The target is the alpha subunit of sulfopyruvate decarboxylase from Sulfuriferula plumbiphila.

Target sequence: MPDTMTKSMLRAGYDFFASVPCGMLSPIIRQVDITSRDRGLPHVLAPREDIALGVACGAFLAGRRPLVLMQNSGLGQSVNAIASLIKPFHLPISMVVSIRGYKGGDTEENRMMGEITKKLLDDMRVPTTILTTENVEQAVDWARAMTDTGMPCAILVTPHSLGGPSDAY

The starting design is a helical minibinder of 79 residues: NELEKLLTKEELEILKDEENRKMLMAAYKAYKKNKGKKLKNLTPEQKKLRKRFIVALLIVAKAEGEPDDEVDAELEAEQ

The predicted pose of the binder on its target:
């Protein structure tokens, strides 16, 4: 499934990737890193999610089609960047956001962000779709279509999205 | 100074926040490194907002000590 998702990203025209390493997204981030290196495409590993978003904004202005991979706790740290820069300047950044704490079954420190990640994005008027084992290509095509209209967007990755329990990462 | 005249008061306030400046410096560095592709079929509004964000990057880059000649070259390239 990480291979299918990565191939879908390339087919949709994404040609720049920025990631903050995290357990849930590790299989996807690793596949992106392998494939981007093989294709000669940039993949930046950023120290924080708001910095990854900044890198993506710069790449977009330079003519790239960026996609950012991050954990929901980093999205919480990035609310200011989204609300103050990405939204007001209509920067169509595509995000893949893992949701630790989604509908329970995680450590206690992830519970609140798991409950509010989608609500935060909704309040900021950032369109979202939930990744499933069956909609990988459609979710990526949806994200590209949203960014072609000038909107930022997020594909939400839950513990069930990758076909197994990934909340242990 | 002349670049600041191109932004609204609200946009200039955004640039005063330390976390925003860190993000914008990361954006500026990525922009410079990846320049060479052109976006196509932008509407007039999209072109305006893109230009405004580039101006924001340049203001922050100058304030953070990037050489004026490099910043001025980026501004001219966007015209």
């Amino acid at each position: 499934m990480p291979d299918t998702m990565t191939k879908s990203m390339l087919r949709a025209g994404y040609d720049f990737f920025a990631s903050v390493p995290c357990g849930m997204l590790s299989p996807i981030i690793r596949q992106v890193d392998i494939t981007s290196r093989d294709r000669g495409l940039p993949h930046v590993l950023a120290p924080r999610e708001d910095i990854a978003l900044g890198v993506a904004c710069g790449a977009f202005l330079a003519g790239r089609r960026p996609l950012v991979l991050m954990q929901n706790s980093g999205l919480g740290q990035s609310v200011n960047a989204i609300a103050s820069l990405i939204k007001p300047f209509h920067l169509p950044i595509s995000m893949v956001v893992s949701i630790r704490g989604y509908k329970g079954g995680d450590t206690e420190e992830n519970r609140m962000m798991g409950e509010i990640t989608k609500k935060l994005l909704d309040d900021m008027r950032v369109p979202t779709t939930i990744l499933t084992t069956e909609n990988v290509e459609q979710a990526v095509d949806w994200a590209r279509a949203m960014t072609d209209t000038g909107m930022p967007c997020a594909i939400l990755v839950t513990p069930h999205s990758l076909g197994g329990p990934s909340d242990a990462y | 100074n002349e670049l600041e005249k191109l932004l609204t008061k609200e946009e200039l306030e955004i640039l005063k926040d330390e976390e925003n400046r860190k993000m914008l410096m990361a954006a500026y560095k990525a922009y410079k490194k990846n320049k060479g592709k052109k976006l196509k079929n932008l509407t007039p509004e999209q072109k305006k907002l893109r230009k405004r964000f580039i101006v924001a990057l340049l203001i922050v880059a100058k304030a953070e000590g990037e050489p004026d000649d490099e910043v001025d070259a980026e501004l001219e390239a966007e015209q």

The site is built mainly from two helical stretches of the target. One runs from Asp50 to Ala62 and presents Gly54, Gly58 and Leu61, and the other carries Asn80, Ser84, Leu85 and Phe89. Asp15, Phe16 and the loop from Gly63 to Arg65 border this largely nonpolar surface. All structures and binding effects here are computed, not measured. Each mutant is compared with its parent, the best design up to that point.

## Mutant 1: positions 23, 30 and 39

In the starting binder, Met23 touches target Leu53, Gly54, Ala81, Leu85 and Ile86, Ala30 sits against Val55 and Gly58, and Leu39 rests on Gly63. Met23Ala/Ala30Phe/Leu39Gln is predicted to make little difference to binding.

Ala23 only grazes the target, while Phe30 adds target Phe16 and Ala59, and Gln39 hydrogen-bonds to the Arg64 backbone. Gains and losses may cancel. The starting design remains the parent.

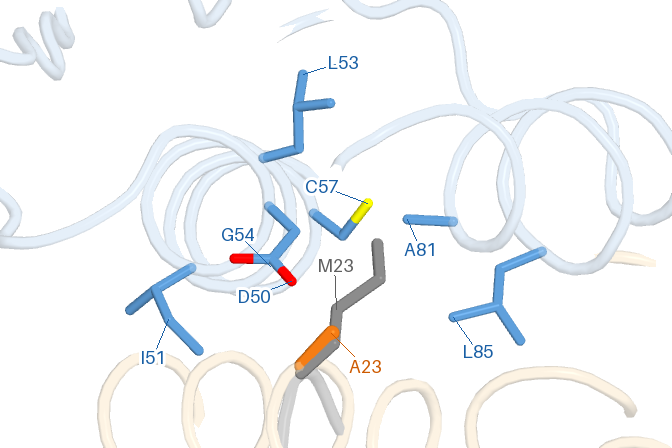
Met23Ala is shown with the old side chain in gray, the new one in orange and target residues, including Gly54, Ala81 and Leu85, in blue. Dashes in these pictures mark polar contacts in a single prediction; only those that persist from model to model count as bonds in the text.

## Mutant 2: positions 23 and 26

Consider Met23Lys/Ala26Glu, in binder helix 3, where Met23 covers the patch around target Leu85 and Ala26 skims Ile51, Gly54 and Val55. Relative to the parent, predicted affinity is lowered.

Lys23 forms a salt bridge with target Asp50 but lies near the like-charged Arg48, and Glu26 meets Ile51. Placing charges against nonpolar surface plausibly costs more than the bridge returns.

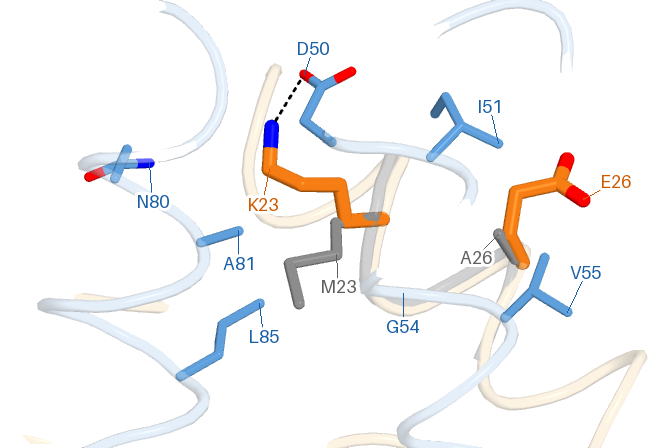
Met23Lys/Ala26Glu is shown with target Asp50, Ile51, Ala81 and Leu85.

## Mutant 3: positions 31 and 49

Binder Tyr31, in helix 3, lies across target Gly58, Leu61 and Ala62, and Leu49, in helix 4, touches His90. After Tyr31Pro/Leu49Ile, the binder is expected to bind far more loosely.

Pro31 has no stable contact and the binder shifts on the target, while Ile49 still reaches His90. Proline is the likelier cause, since it removes a broad ring and tends to disrupt helices, but it is not tested alone.

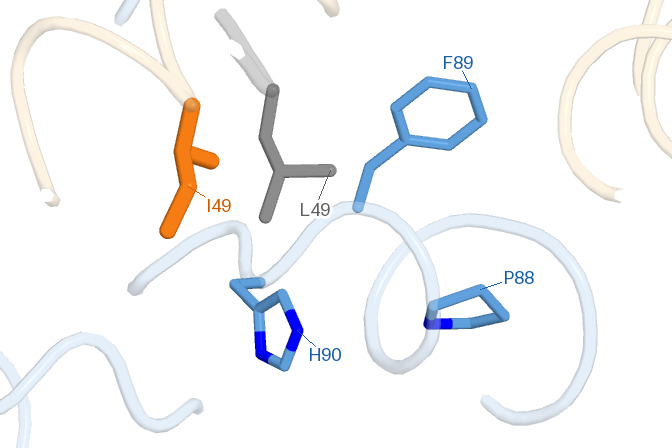
Leu49Ile is shown with target Pro88, Phe89 and His90.

## Mutant 4: positions 14, 22 and 52

Binder Ile14 contacts target Ser84 and Leu85, Lys22 brushes Ile51, and Arg52 lies against Phe89. Ile14Thr/Lys22Tyr/Arg52Phe is predicted to impair binding severely.

Thr14 and Tyr22 keep the same neighbours, but Phe52 leaves the target and binder Phe53 loses Cys57. Poorer nonpolar coverage of target Leu85 and Phe89 may contribute, though the contacts do not fully explain so large a drop.

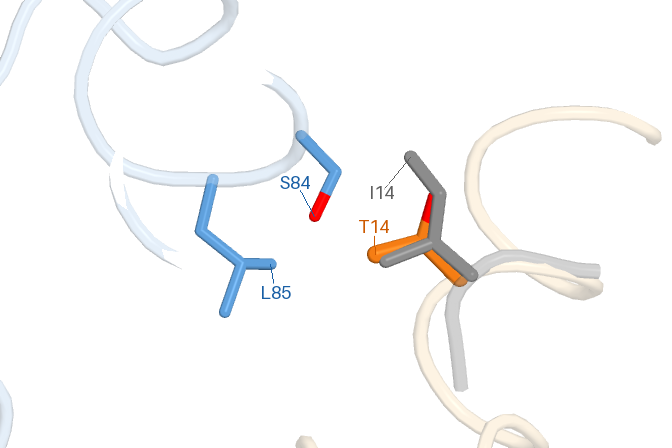
Ile14Thr is shown with target Ser84 and Leu85.

## Mutant 5: positions 11 and 49

Consider Glu11Tyr/Leu49Ser, which replaces the binder residues touching target Phe89 and His90, respectively. Modelled affinity falls below the parent's.

Tyr11 stays on Phe89, and Ser49 touches both Phe89 and His90. Elsewhere, binder Ile14 loses Leu85 and Met23 loses Leu53. Serine buries less surface than leucine and supports a helix less well, which may be part of the cost.

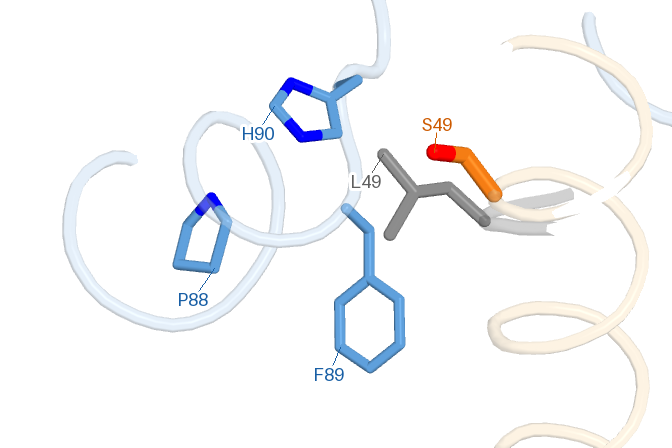
Leu49Ser is shown with target Pro88, Phe89 and His90.

## Mutant 6: positions 11, 19 and 53

Binder Glu11 touches target Phe89, Glu19 sits near the like-charged Asp50, and Phe53 lies among Cys57, Leu61, Phe89 and Leu91. After Glu11Leu/Glu19Phe/Phe53Ile, the binder is predicted to bind more loosely.

Leu11 keeps Phe89, Phe19 finds no lasting partner, and Ile53 gives up Cys57. Binder Asn20 and Met23 also lose some packing. These losses may outweigh any relief from charge repulsion.

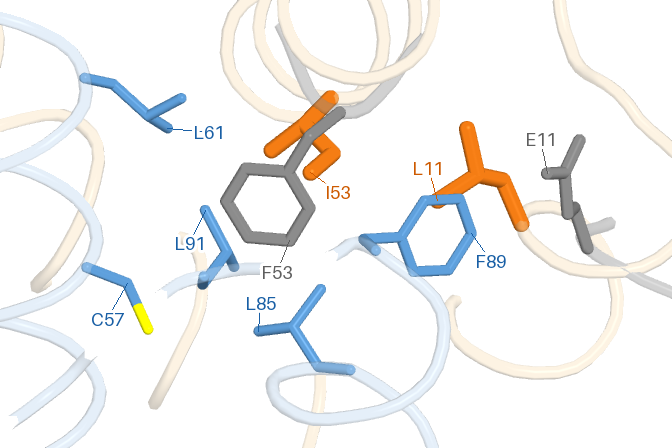
Glu11Leu/Phe53Ile is shown with target Cys57, Leu61, Phe89 and Leu91.

## Mutant 7: positions 37, 39 and 50

In the binder's loop, Lys37 forms a salt bridge with target Asp15 and lies along Gly63 and Arg64, and Leu39 touches Gly63. Arg50, in helix 4, contacts target Leu61 and hydrogen-bonds to its backbone. Lys37Asn/Leu39Thr/Arg50Leu is expected to weaken binding greatly.

Asn37 disengages, Thr39 hardly reaches Leu61, and Leu50 keeps the packing without the hydrogen bond. Releasing several neighbouring attachments together probably loosens this end of the interface.

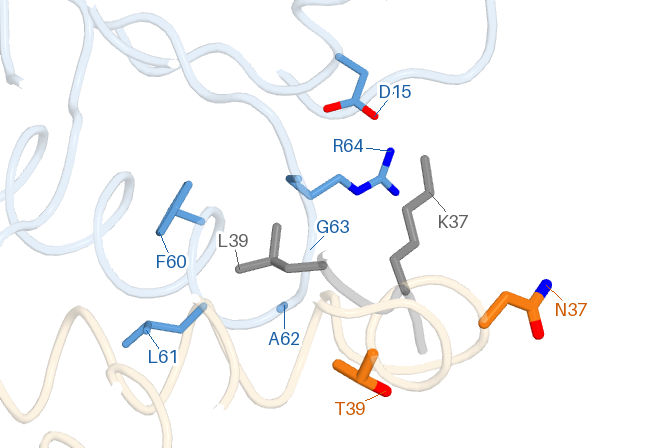
Lys37Asn/Leu39Thr is shown with target Asp15, Leu61, Gly63 and Arg64.

## Mutant 8: positions 27, 39 and 49

Consider Ala27Met/Leu39Lys/Leu49Met, at binder positions that touch target Gly54, Gly63 and His90, respectively. Computed affinity is lower than the parent's.

Met27 spreads onto Cys57, Gly58 and Leu61, and Met49 adds Phe89. However, Lys39 leaves the target, binder Lys37 loses its salt bridge and Phe53 loses Cys57. Methionine may crowd the close approach at Gly54, or the loosened loop may be responsible.

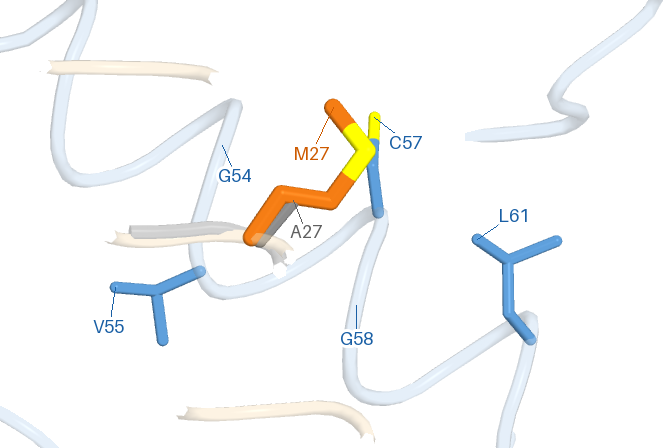
Ala27Met is shown with target Gly54, Cys57, Gly58 and Leu61.

## Mutant 9: positions 20, 34 and 37

Binder Asn20 hydrogen-bonds to target Asn80 and touches Leu85, Asn34 meets Phe16, and Lys37 pairs with Asp15. After Asn20Tyr/Asn34Gln/Lys37Phe, the binder is expected to bind about as before.

Tyr20 hydrogen-bonds to the Asn80 backbone and Gln34 to Arg64. Phe37 gives up the salt bridge but stays on Gly63 and Arg64, so the bridge seems either dispensable or offset by the new contacts. The swaps are not kept.

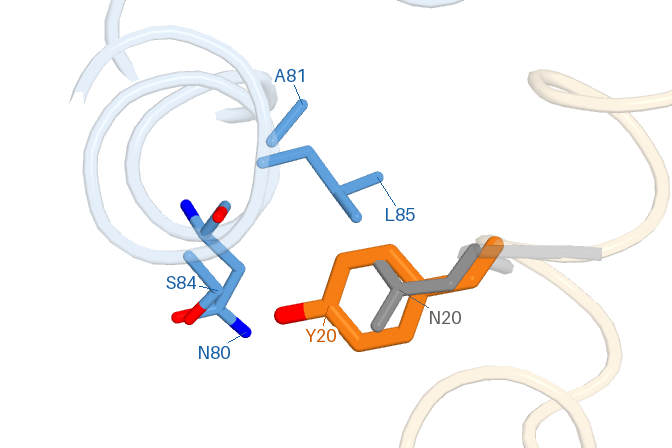
Asn20Tyr is shown with target Asn80, Ser84 and Leu85.

## Mutant 10: positions 17 and 39

Binder Asp17 grazes target Asn80 and Leu39 rests on Gly63, both from loops. Asp17Ser/Leu39Asn leaves predicted binding much the same.

Ser17 makes no regular contact, while Asn39 keeps Gly63. Together with Gln39 in mutant 1, this suggests that position 39 tolerates a neutral polar residue that still reaches the target loop. The starting design is still the parent.

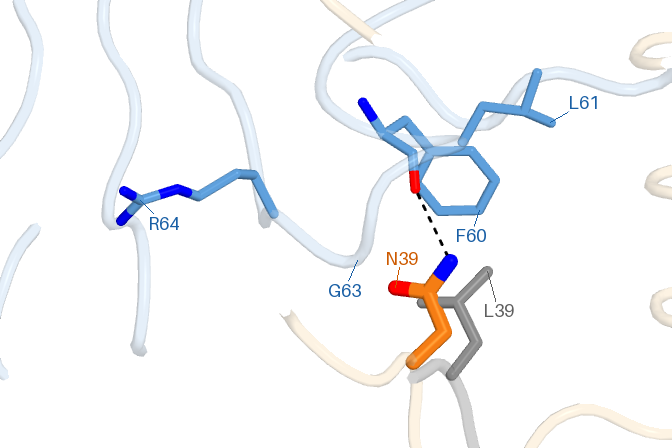
Leu39Asn is shown with target Phe60, Gly63 and Arg64.

## Mutant 11: positions 46 and 53

Consider Gln46Arg/Phe53Tyr, in binder helix 4, where Gln46 has no settled partner and Phe53 touches target Cys57, Leu61, Phe89 and Leu91. Relative to the parent, expected affinity is lowered.

Arg46 gains a hydrogen bond to the backbone of target Thr147, and Tyr53 keeps the old contacts except Cys57. The added hydroxyl may fit poorly in this nonpolar space, although a cost from Arg46 cannot be excluded.

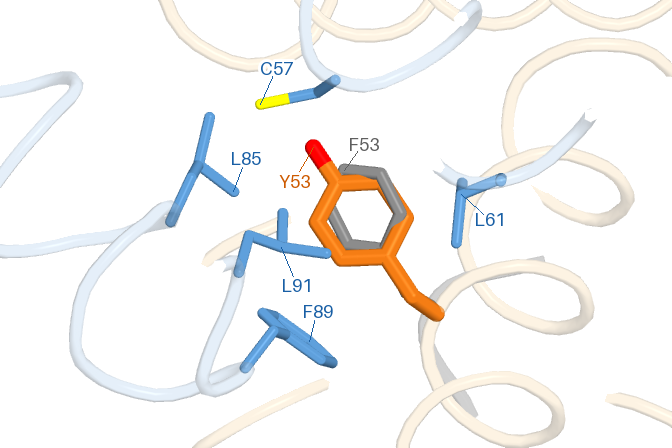
Phe53Tyr is shown with target Cys57, Leu61, Phe89 and Leu91.

## Mutant 12: positions 37 and 53

Binder Lys37 contacts target Asp15, Gly63 and Arg64, and Phe53 fills the space by Leu61 and Phe89. After Lys37Arg/Phe53Ala, the binder is predicted to bind tighter, and this mutant becomes the parent.

Arg37 stays on Gly63 and Arg64, here without the salt bridge, and Ala53 touches only Leu61 and Phe89. Binder Ile14 moves from Ser84 and Leu85 onto Phe89, and Asn34 hydrogen-bonds to Arg64. Alanine may let the binder settle around Phe89 in a way that phenylalanine, isoleucine and tyrosine do not, but neither swap is isolated.

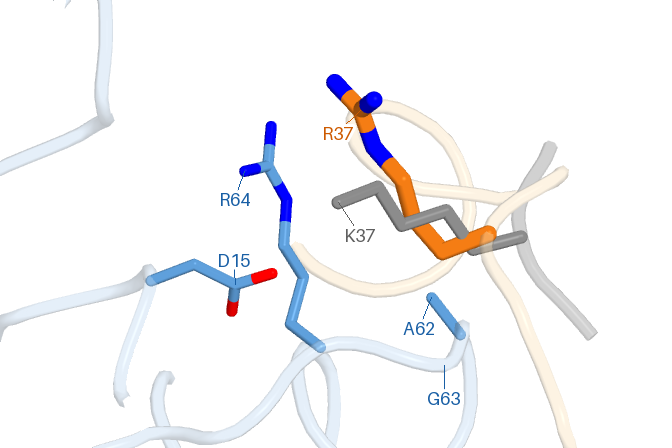
Lys37Arg is shown with target Asp15, Gly63 and Arg64.

## Mutant 13: positions 23, 30 and 35

In the new parent, Met23 touches target Asp50, Gly54, Ala81 and Leu85, Ala30 meets Val55 and Gly58, and Lys35 skims Ala62. Met23Ile/Ala30Thr/Lys35Arg is predicted to improve binding, and all three swaps are carried forward.

Ile23 retains Asp50, Ala81 and Leu85, Thr30 adds Phe16 and Ala59, and Arg35 remains peripheral. Unlike mutant 1, this combination extends the contacts at position 30 while keeping nonpolar packing at 23, which may explain the gain.

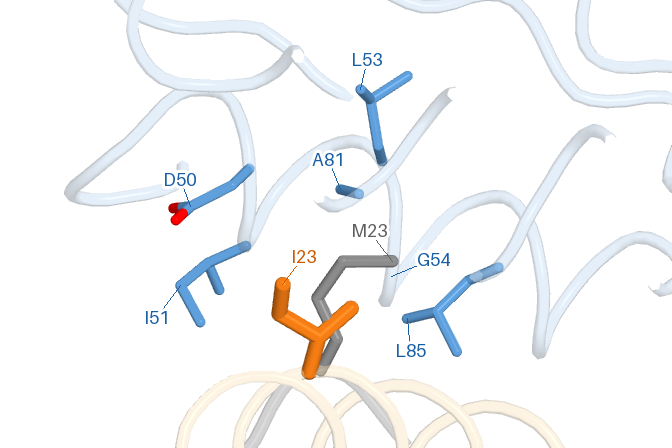
Met23Ile is shown with target Asp50, Gly54, Ala81 and Leu85.

## Mutant 14: positions 35 and 53

Consider Arg35Lys/Ala53Tyr, where binder Arg35 just reaches target Ala62 and Ala53 contacts Leu61 and Phe89. Predicted affinity drops far below the parent's.

Lys35 is as peripheral as the arginine. Tyr53 adds Cys57 and Leu91, but binder Ile14 moves off Pro88 and Phe89 onto Ser84, and Asn20 loses its hydrogen bond to Ser84. The ring appears to gain its contacts at the expense of the surrounding fit, consistent with mutant 12.

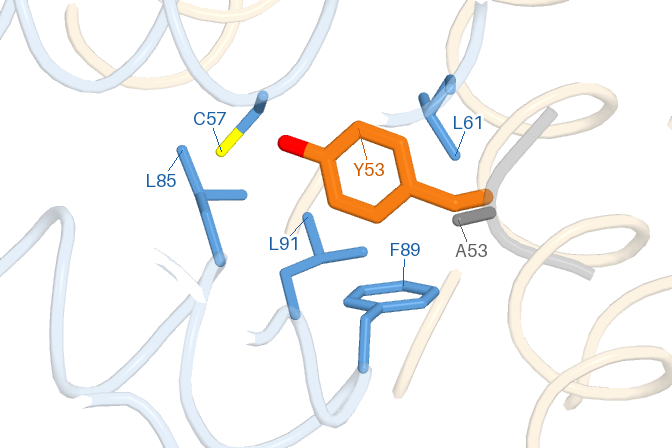
Ala53Tyr is shown with target Cys57, Leu61, Phe89 and Leu91.

## Mutant 15: positions 39 and 50

Binder Leu39 now touches target Phe60, Gly63 and Arg65, and Arg50 hydrogen-bonds to the Leu61 backbone. After Leu39Tyr/Arg50Gln, the binder is expected to bind more loosely.

Gln50 preserves that bond and the packing against Leu61. Tyr39 loses Gly63, and binder Asn20 loses its bond to Ser84. Every mutant in which position 39 leaves Gly63 fares worse, so that contact may matter, though each carries other swaps.

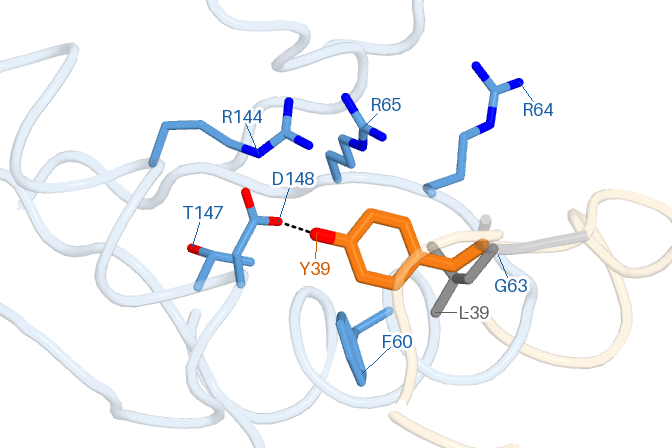
Leu39Tyr is shown with target Phe60, Gly63, Arg64 and Arg65.

## The resulting design

Mutant 13 is the best overall and carries Met23Ile/Ala30Thr/Lys35Arg/Lys37Arg/Phe53Ala. It is predicted to bind far better than the starting design, and its interface is modelled with confidence.

Final sequence: NELEKLLTKEELEILKDEENRKILMAAYKTYKKNRGRKLKNLTPEQKKLRKRAIVALLIVAKAEGEPDDEVDAELEAEQ

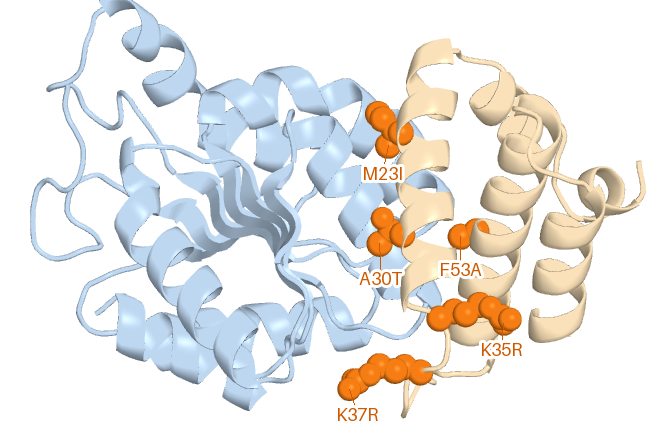
The whole final complex is shown with the target in pale blue, the binder in pale orange and the side chains that differ from the start as orange spheres.

## What the target wants

Because every mutant combines swaps, preferences at single positions are inferences. Along binder helix 3, the predictions favor a medium-sized nonpolar residue such as isoleucine at 23, against target Ala81 and Leu85, and a small one at 27, over Gly54. They also favor threonine at 30, reaching Phe16 and Ala59, and the retained tyrosine at 31, across Leu61. Binder Asn20 and Asn34 flank this patch with hydrogen bonds.

Around target Phe89, the favored arrangement is alanine at binder position 53 with Ile14 and Leu15 packed alongside, and Leu49 on the adjacent His90. At the target's Gly63 loop, it is a long side chain at 37, where arginine also pairs with Asp15 in the final model, and a residue at 39 that stays on Gly63. Binder Arg50 holds the nearby Leu61 backbone.

The predictions argue against charges at 23 and 26, bulk at 27, proline at 31, tyrosine at 53, and stripping the contacts at 37, 39 and 50 together. They favor side chains that preserve their neighbours' fit over those that simply touch more of the target.